The target is the putative RNase MJ0127 from Methanocaldococcus jannaschii.

Target sequence: MPKKDVRAFLYDILENMKDIIDFTNDMTFDEFLKDKKTQKAVIRSLEVIGEAVKNLPEDFINKYPQVPWKGMARLRDKLIHHYFGINYEIIWDIVINKVPNDIKEIEEIIKDIEGEDENSI

Starting minibinder sequence: MATLEDVLKAKDKLELYKVLFELKNQGWSDAQAEEAIKEYAKKHGIDYAILKYYNDDFLAVYDWLSN

Predicted structure:
């Protein structure tokens, strides 16, 4: 897969992670559990993130093991088949305790890839 | 240090999550966590078929958070 195709998926992932932060900004856990609109928006963003990860080449994923690519894809697969409802209590932990760091890691990967292009001339 | 007894004592899904997370951090396998959720279901009279989705969510969330 060309580097530009990988970048498109990375920017899609990054945008959706930033959306999750925006959707939940200034929100408490109790407010999240009662806000169906925000819940659905967060779940949709998680689904898009996981789908984008599935389009990344395996050798790219192995190059950057600091990002939980497999967990992202796995969660999306579980969210789309939820028959008994989503356990928002545990989804919140990702939103608060992991997404902010993952944003930073994705930004650093993008810089690394873009720095490689600058060095080609 | 979390134990199986802590799983069985959990009063709700949030407490269950916290205990299972700690057990995984202590080195419990996915299979051990699943067996603990089955024992929780038995103690509380819950059909495991309902908690299977909880187990799936938990394992996916743990994978995301622990990488």
């Amino acid at each position: 897969m060309p580097k530009k195709d990988v970048r498109a998926f990375l920017y899609d992932i990054l945008e959706n992670m930033k959306d999750i932060i925006d959707f939940t900004n200034d929100m408490t856990f109790d407010e999240f559990l009662k806000d169906k609109k925000t819940q659905k928006a967060v779940i949709r963003s998680l689904e898009v993130i996981g789908e984008a990860v599935k389009n990344l080449p395996e050798d790219f994923i192995n190059k950057y093991p600091q990002v939980p690519w497999k967990g992202m894809a796995r969660l999306r697969d579980k969210l789309i088949h939820h028959y008994f409802g989503i356990n928002y209590e545990i989804i919140w932990d990702i939103v608060i305790n992991k997404v902010p760091n993952d944003i930073k890691e994705i930004e650093e990967i993008i810089k690394d890839i873009e720095g490689e292009d600058e060095n080609s001339i | 240090m979390a134990t199986l007894e802590d799983v069985l004592k959990a009063k709700d899904k949030l407490e269950l999550y916290k205990v299972l997370f700690e057990l995984k951090n202590q080195g419990w396998s996915d299979a051990q966590a699943e067996e603990a959720i089955k024992e929780y279901a038995k103690k509380h009279g819950i059909d495991y078929a309902i908690l299977k989705y909880y187990n799936d969510d938990f394992l996916a969330v743990y994978d995301w958070l622990s990488n």

No experimental data stand behind these structures or binding outcomes; all are predictions.

Step 1 makes two substitutions in the binder, Y53V and A60Y. Both sit on helix 4, where Y53 rests against target Y83 and F84, and A60 against target R74 and L75. The model suggests that the pair lowers affinity, so the starting design stays. The mutant cannot be placed reliably on the target. Lost aromatic packing or crowding at position 60 could be responsible.

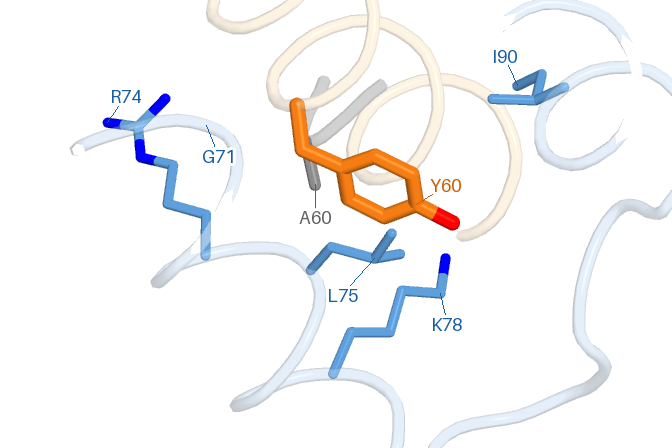
A60Y with target G71, R74, L75 and K78, showing the old side chain in gray, the new one in orange and target residues in blue. Dashes in these pictures mark polar contacts in a single prediction; the text goes by what most predictions agree on, which may be fewer bonds.

Step 2 combines Y53F, at the same aromatic patch, with V61N on helix 4, where valine touches target I90 and I94. This mutant should bind less avidly than the starting design, and it is set aside. Its binding geometry is also uncertain. A polar amide may suit those isoleucines poorly, but neither substitution is tested alone.

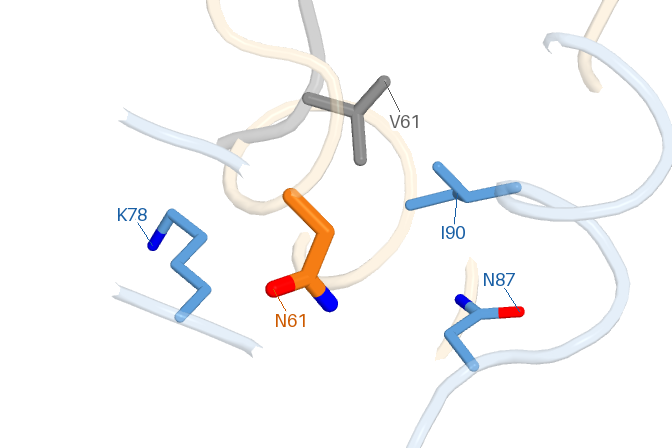
V61N with target K78, N87 and I90, the old binder overlaid on the new pose.

Step 3 pairs Y53E with D57I, a turn further along helix 4. Y53 lies against target Y83 and F84, while D57 hydrogen-bonds to target H82 and N87. The model expects binding to rise sharply, and both substitutions carry forward. E53 keeps the aromatic neighbors, adds target H82 and hydrogen-bonds to the backbone of target Y83 and F84. I57 only grazes target L75, K78 and H82, and binder K13 loses its bond to target N87. Glutamate may anchor the helix to the target backbone as valine and phenylalanine cannot, though removing the charge at 57 could matter too.

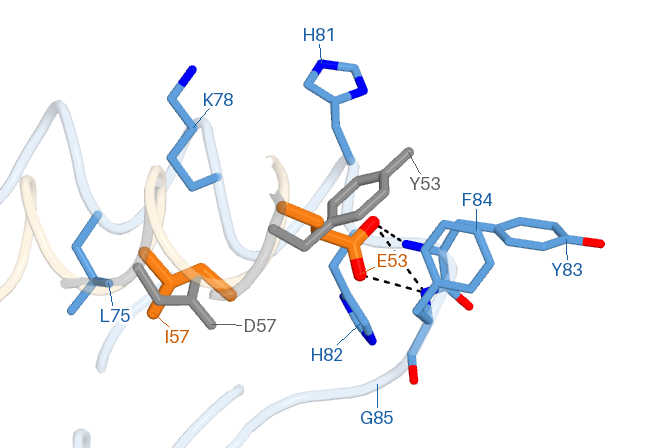
Y53E and D57I with target L75, K78, H82, Y83 and F84.

Step 4 tries Y54R on helix 4, where tyrosine contacts target N87 and I90. The model suggests that affinity ends up far below that of the best design so far, so tyrosine stays. No dependable bound structure emerges, which leaves the loss of ring packing as only a possible reason.

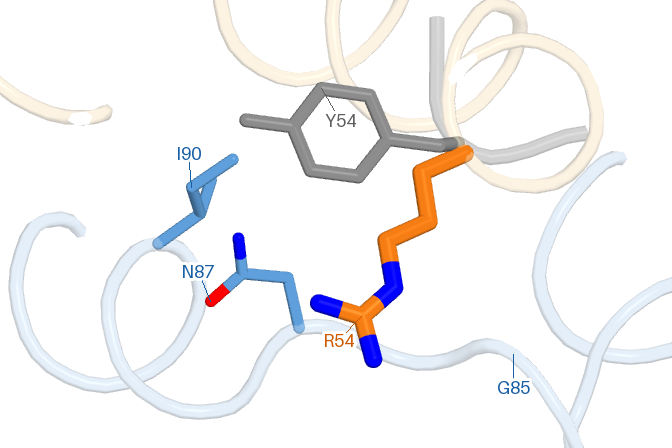
Y54R with target G85, N87 and I90.

Step 5 makes L65Y near the end of helix 4, where leucine meets target D93, I94 and K98. The mutant is predicted to bind less avidly and is dropped. Y65 hydrogen-bonds to target D93 but no longer touches I94, and binder N67 slips off target P68. The new polar contact probably does not repay the lost hydrophobic fit.

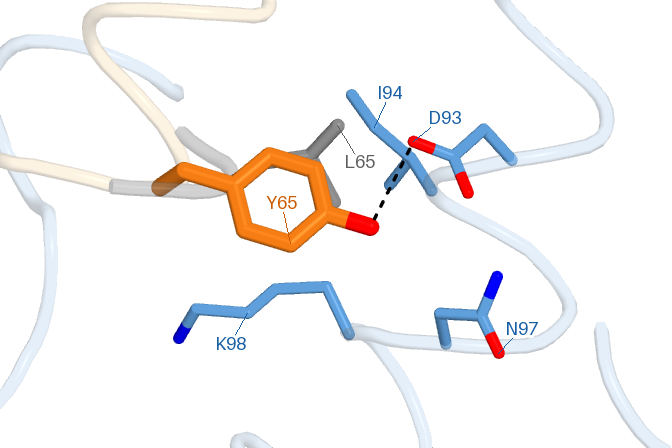
L65Y with target D93, I94, N97 and K98.

Step 6 moves to helix 2 with Y17W. The tyrosine touches target I90 and hydrogen-bonds to target D93. The model expects binding to rise, making this the best design so far. W17 lies across target N87, E89 and I90 and hydrogen-bonds to E89. Meanwhile binder Y54 leaves target I90 for G85 and I86, and its backbone bonds to target N87. The broader ring may help seat both helices against this target loop.

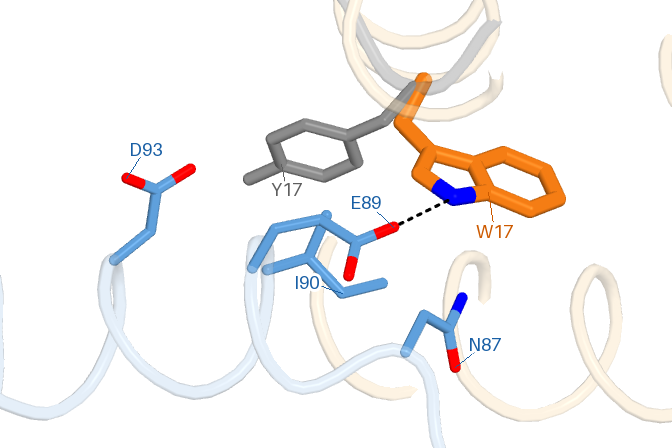
Y17W with target N87, E89, I90 and D93.

Step 7 introduces V61G, removing a side chain that now touches target L75, I90 and I94. Predicted affinity is slightly higher, and glycine is kept. G61 hardly reaches those residues, but binder F21 and L65 gain contact with target I90, and binder I57 with target L79. Binder W17 loses its hydrogen bond and its contact with target I90. Glycine usually destabilizes a helix, yet here it may let neighbors settle closer without introducing a polar side chain as asparagine does.

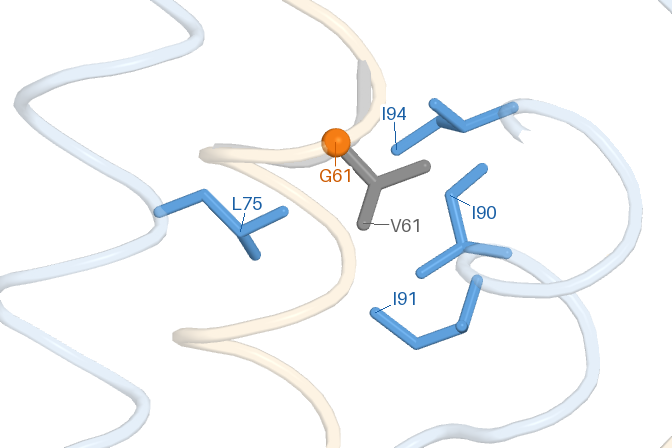
V61G with target L75, I90, I91 and I94.

Step 8 combines W17Y with D63E. W17 rests on target N87 and E89, and D63 on helix 4 forms a salt bridge with target R74. By the model, this mutant should bind slightly less avidly, and it is not kept. Y17 recovers its bond to target D93, while E63 leaves target R74 for K70 and G71. Binder D30 also loses a salt bridge to that arginine, and binder F21 parts from target I90. Either substitution could explain the dip.

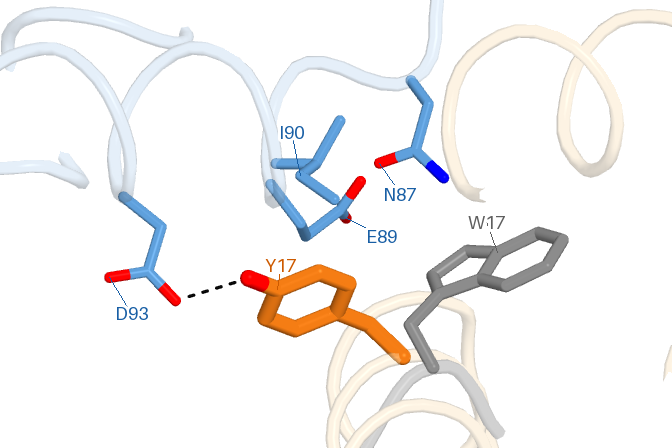
W17Y with target N87, E89, I90 and D93.

Step 9 tests D63E alone, lengthening the acid paired with target R74. The model expects binding to hold, and the design keeps D63. This time E63 retains the salt bridge while touching target K70 and G71, so either acid seems to serve. The small loss in step 8 therefore probably comes from W17Y, alone or in combination.

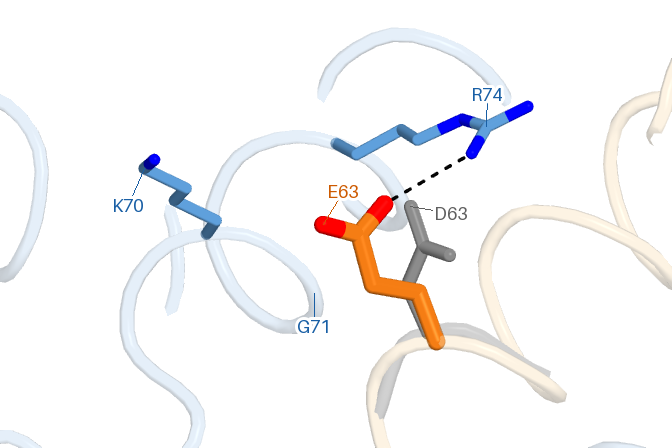
D63E with target K70, G71 and R74.

Step 10 returns to Y54R, with the tyrosine now lying along target G85, I86 and N87. The model suggests that affinity stays about where it was, and Y54 remains. R54 keeps contact with target G85 and I86 and hydrogen-bonds to the backbone of F84 and G85, while binder E53 loses its bond to target F84. These changes may cancel. The contrast with step 4 shows how much a substitution's predicted effect depends on the surrounding design.

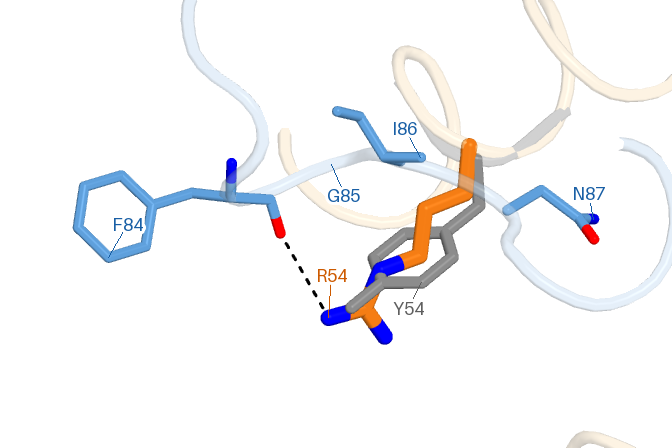
Y54R with target F84, G85, I86 and N87.

Step 11 makes L14V on helix 2, shortening a side chain that touches target E89. The mutant is expected to bind much as the best design so far does, and it is not adopted. V14 only brushes target E89, which suggests that this contact contributes little.

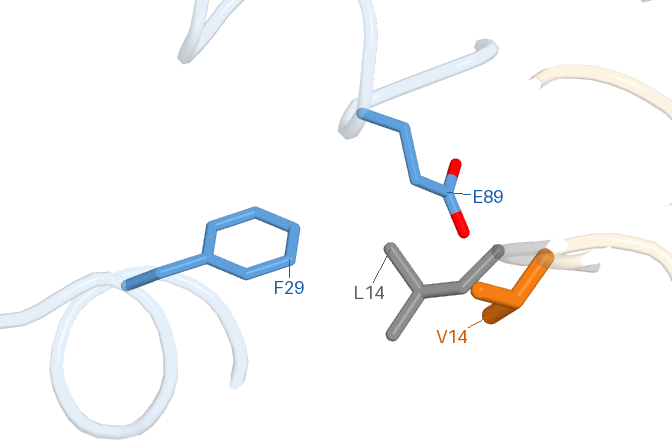
L14V with target F29 and E89.

Step 12 tries D56Q on helix 4, where aspartate sits against target K78. The model expects binding to hold roughly steady, so D56 stays. Glutamine touches the same lysine, implying that a negative charge is dispensable here.

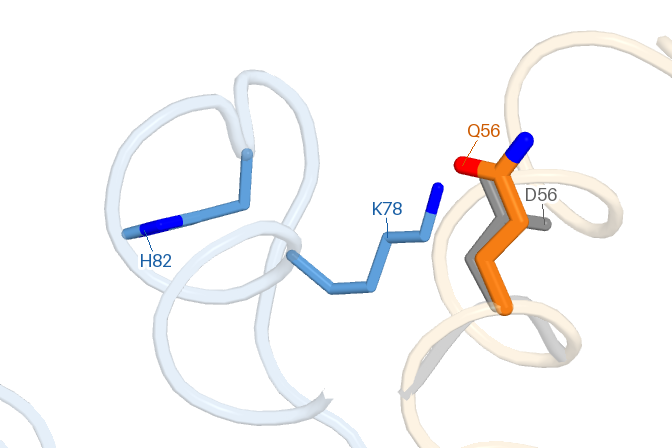
D56Q with target K78 and H82.

Step 13 revisits L65Y, with the leucine now against target I90, D93 and I94. The model suggests that affinity drops, and leucine is retained. Y65 touches target D93, N97 and K98 but neither isoleucine. As in step 5, the larger, more polar ring seems to fit this hydrophobic patch poorly.

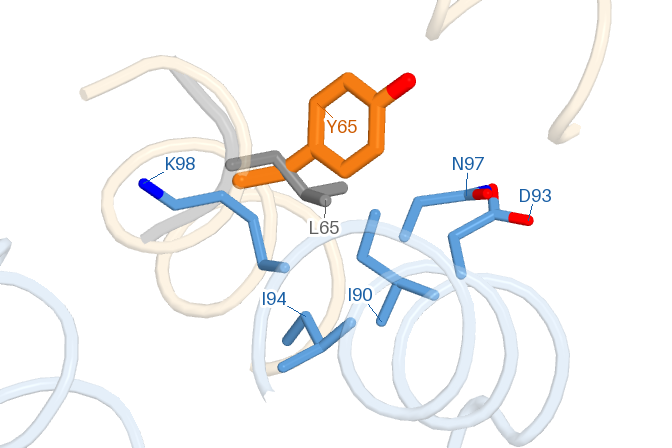
L65Y with target I90, D93, I94, N97 and K98.

Step 14 pairs I57F with L59N on helix 4. I57 nestles among target K78, L79, I86 and N87, whereas L59 just skims target R74. The mutant is predicted to bind far less avidly and is discarded. F57 additionally reaches target L75, G85 and I91, and N59 remains marginal. However, binder W17, F21 and E53 lose contact with target N87, I90 and H82, respectively. The ring may wedge the surfaces apart, or asparagine may weaken the helix; the two effects cannot be separated.

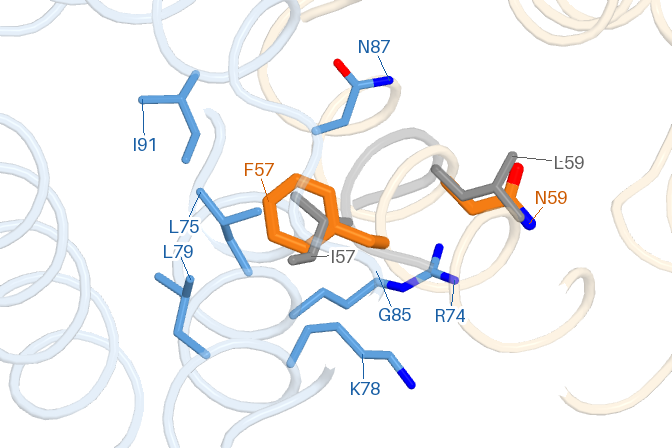
I57F and L59N with target R74, L75, K78, L79, N87 and I91.

Step 15 makes D30Y on helix 3, where aspartate forms a salt bridge with target R74. The model expects binding to fall steeply, so D30 stays. Y30 finds no stable partner on the target, and the backbone of binder Y54 loses its bond to target N87. Losing the charge pair is the likeliest cause.

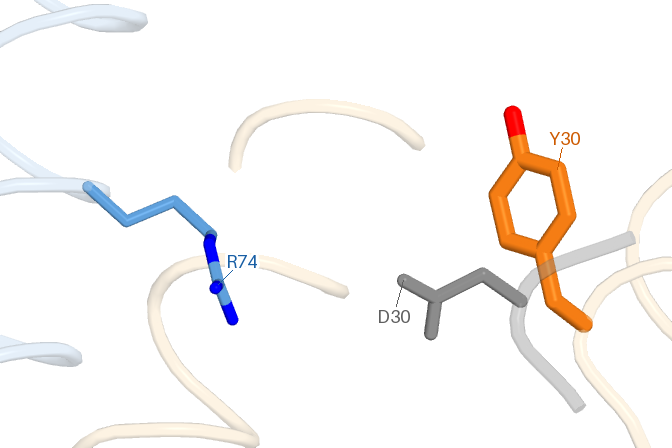
D30Y with target R74.

Step 16 makes N67Q at the binder's C terminus, where asparagine touches target P68 and hydrogen-bonds to the backbone of P65 and Q66. Modelled affinity is essentially unchanged, and N67 stays. Q67 still touches target P68 and bonds to the backbone of P65 and V67, while its own backbone bonds to target K98. Either amide appears to suit this loop.

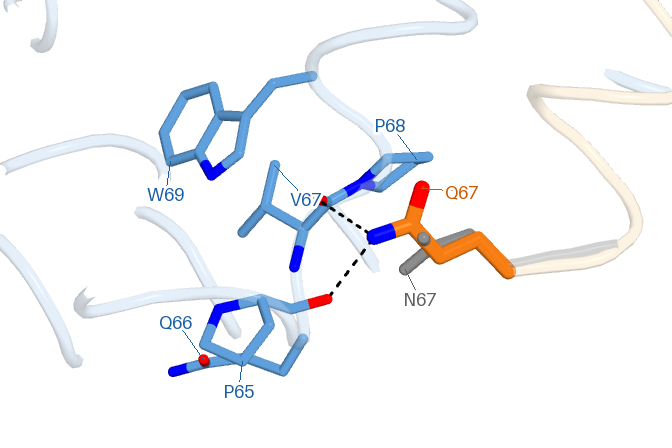
N67Q with target P65, Q66, V67 and P68.

The best design overall carries Y17W, Y53E, D57I and V61G. It is predicted to bind far better than the start, with a confidently modelled interface.

Final sequence: MATLEDVLKAKDKLELWKVLFELKNQGWSDAQAEEAIKEYAKKHGIDYAILKEYNDIFLAGYDWLSN

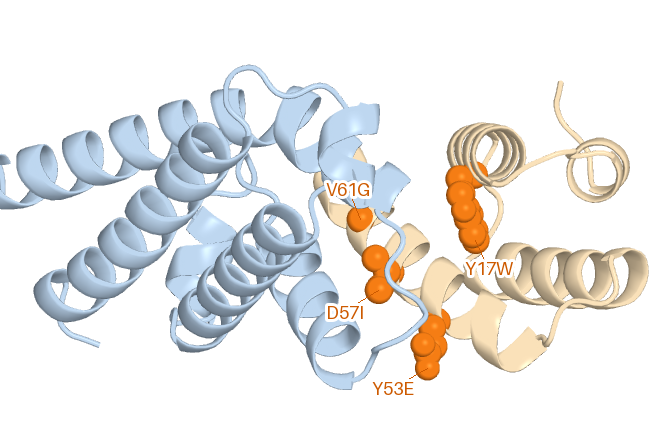
The final complex, with the target in pale blue, the binder in pale orange and side chains that differ from the start as orange spheres.

The predictions favor an interface carried by binder helix 4. Its W64, never substituted, sits among target L46, P68, M72, L75 and I94 and hydrogen-bonds to target D102. The largest predicted gain comes from glutamate at 53 and isoleucine at 57 together, one bonding to the target backbone at F84 and the other ending up near target L79 and I86. Also favored are tryptophan at 17 over target N87 and E89, leucine at 65 against target I90 and I94 and, slightly, glycine at 61. Acids at 30 and 63 pair with target R74, and either length serves at 63.

Binder positions 14, 56 and 67 tolerate the modest changes tried, while arginine at 54 is tolerated only once W17 and G61 are in place. The predictions argue against tyrosine at 30 or 65 and against the pairs Y53V with A60Y, Y53F with V61N, and I57F with L59N.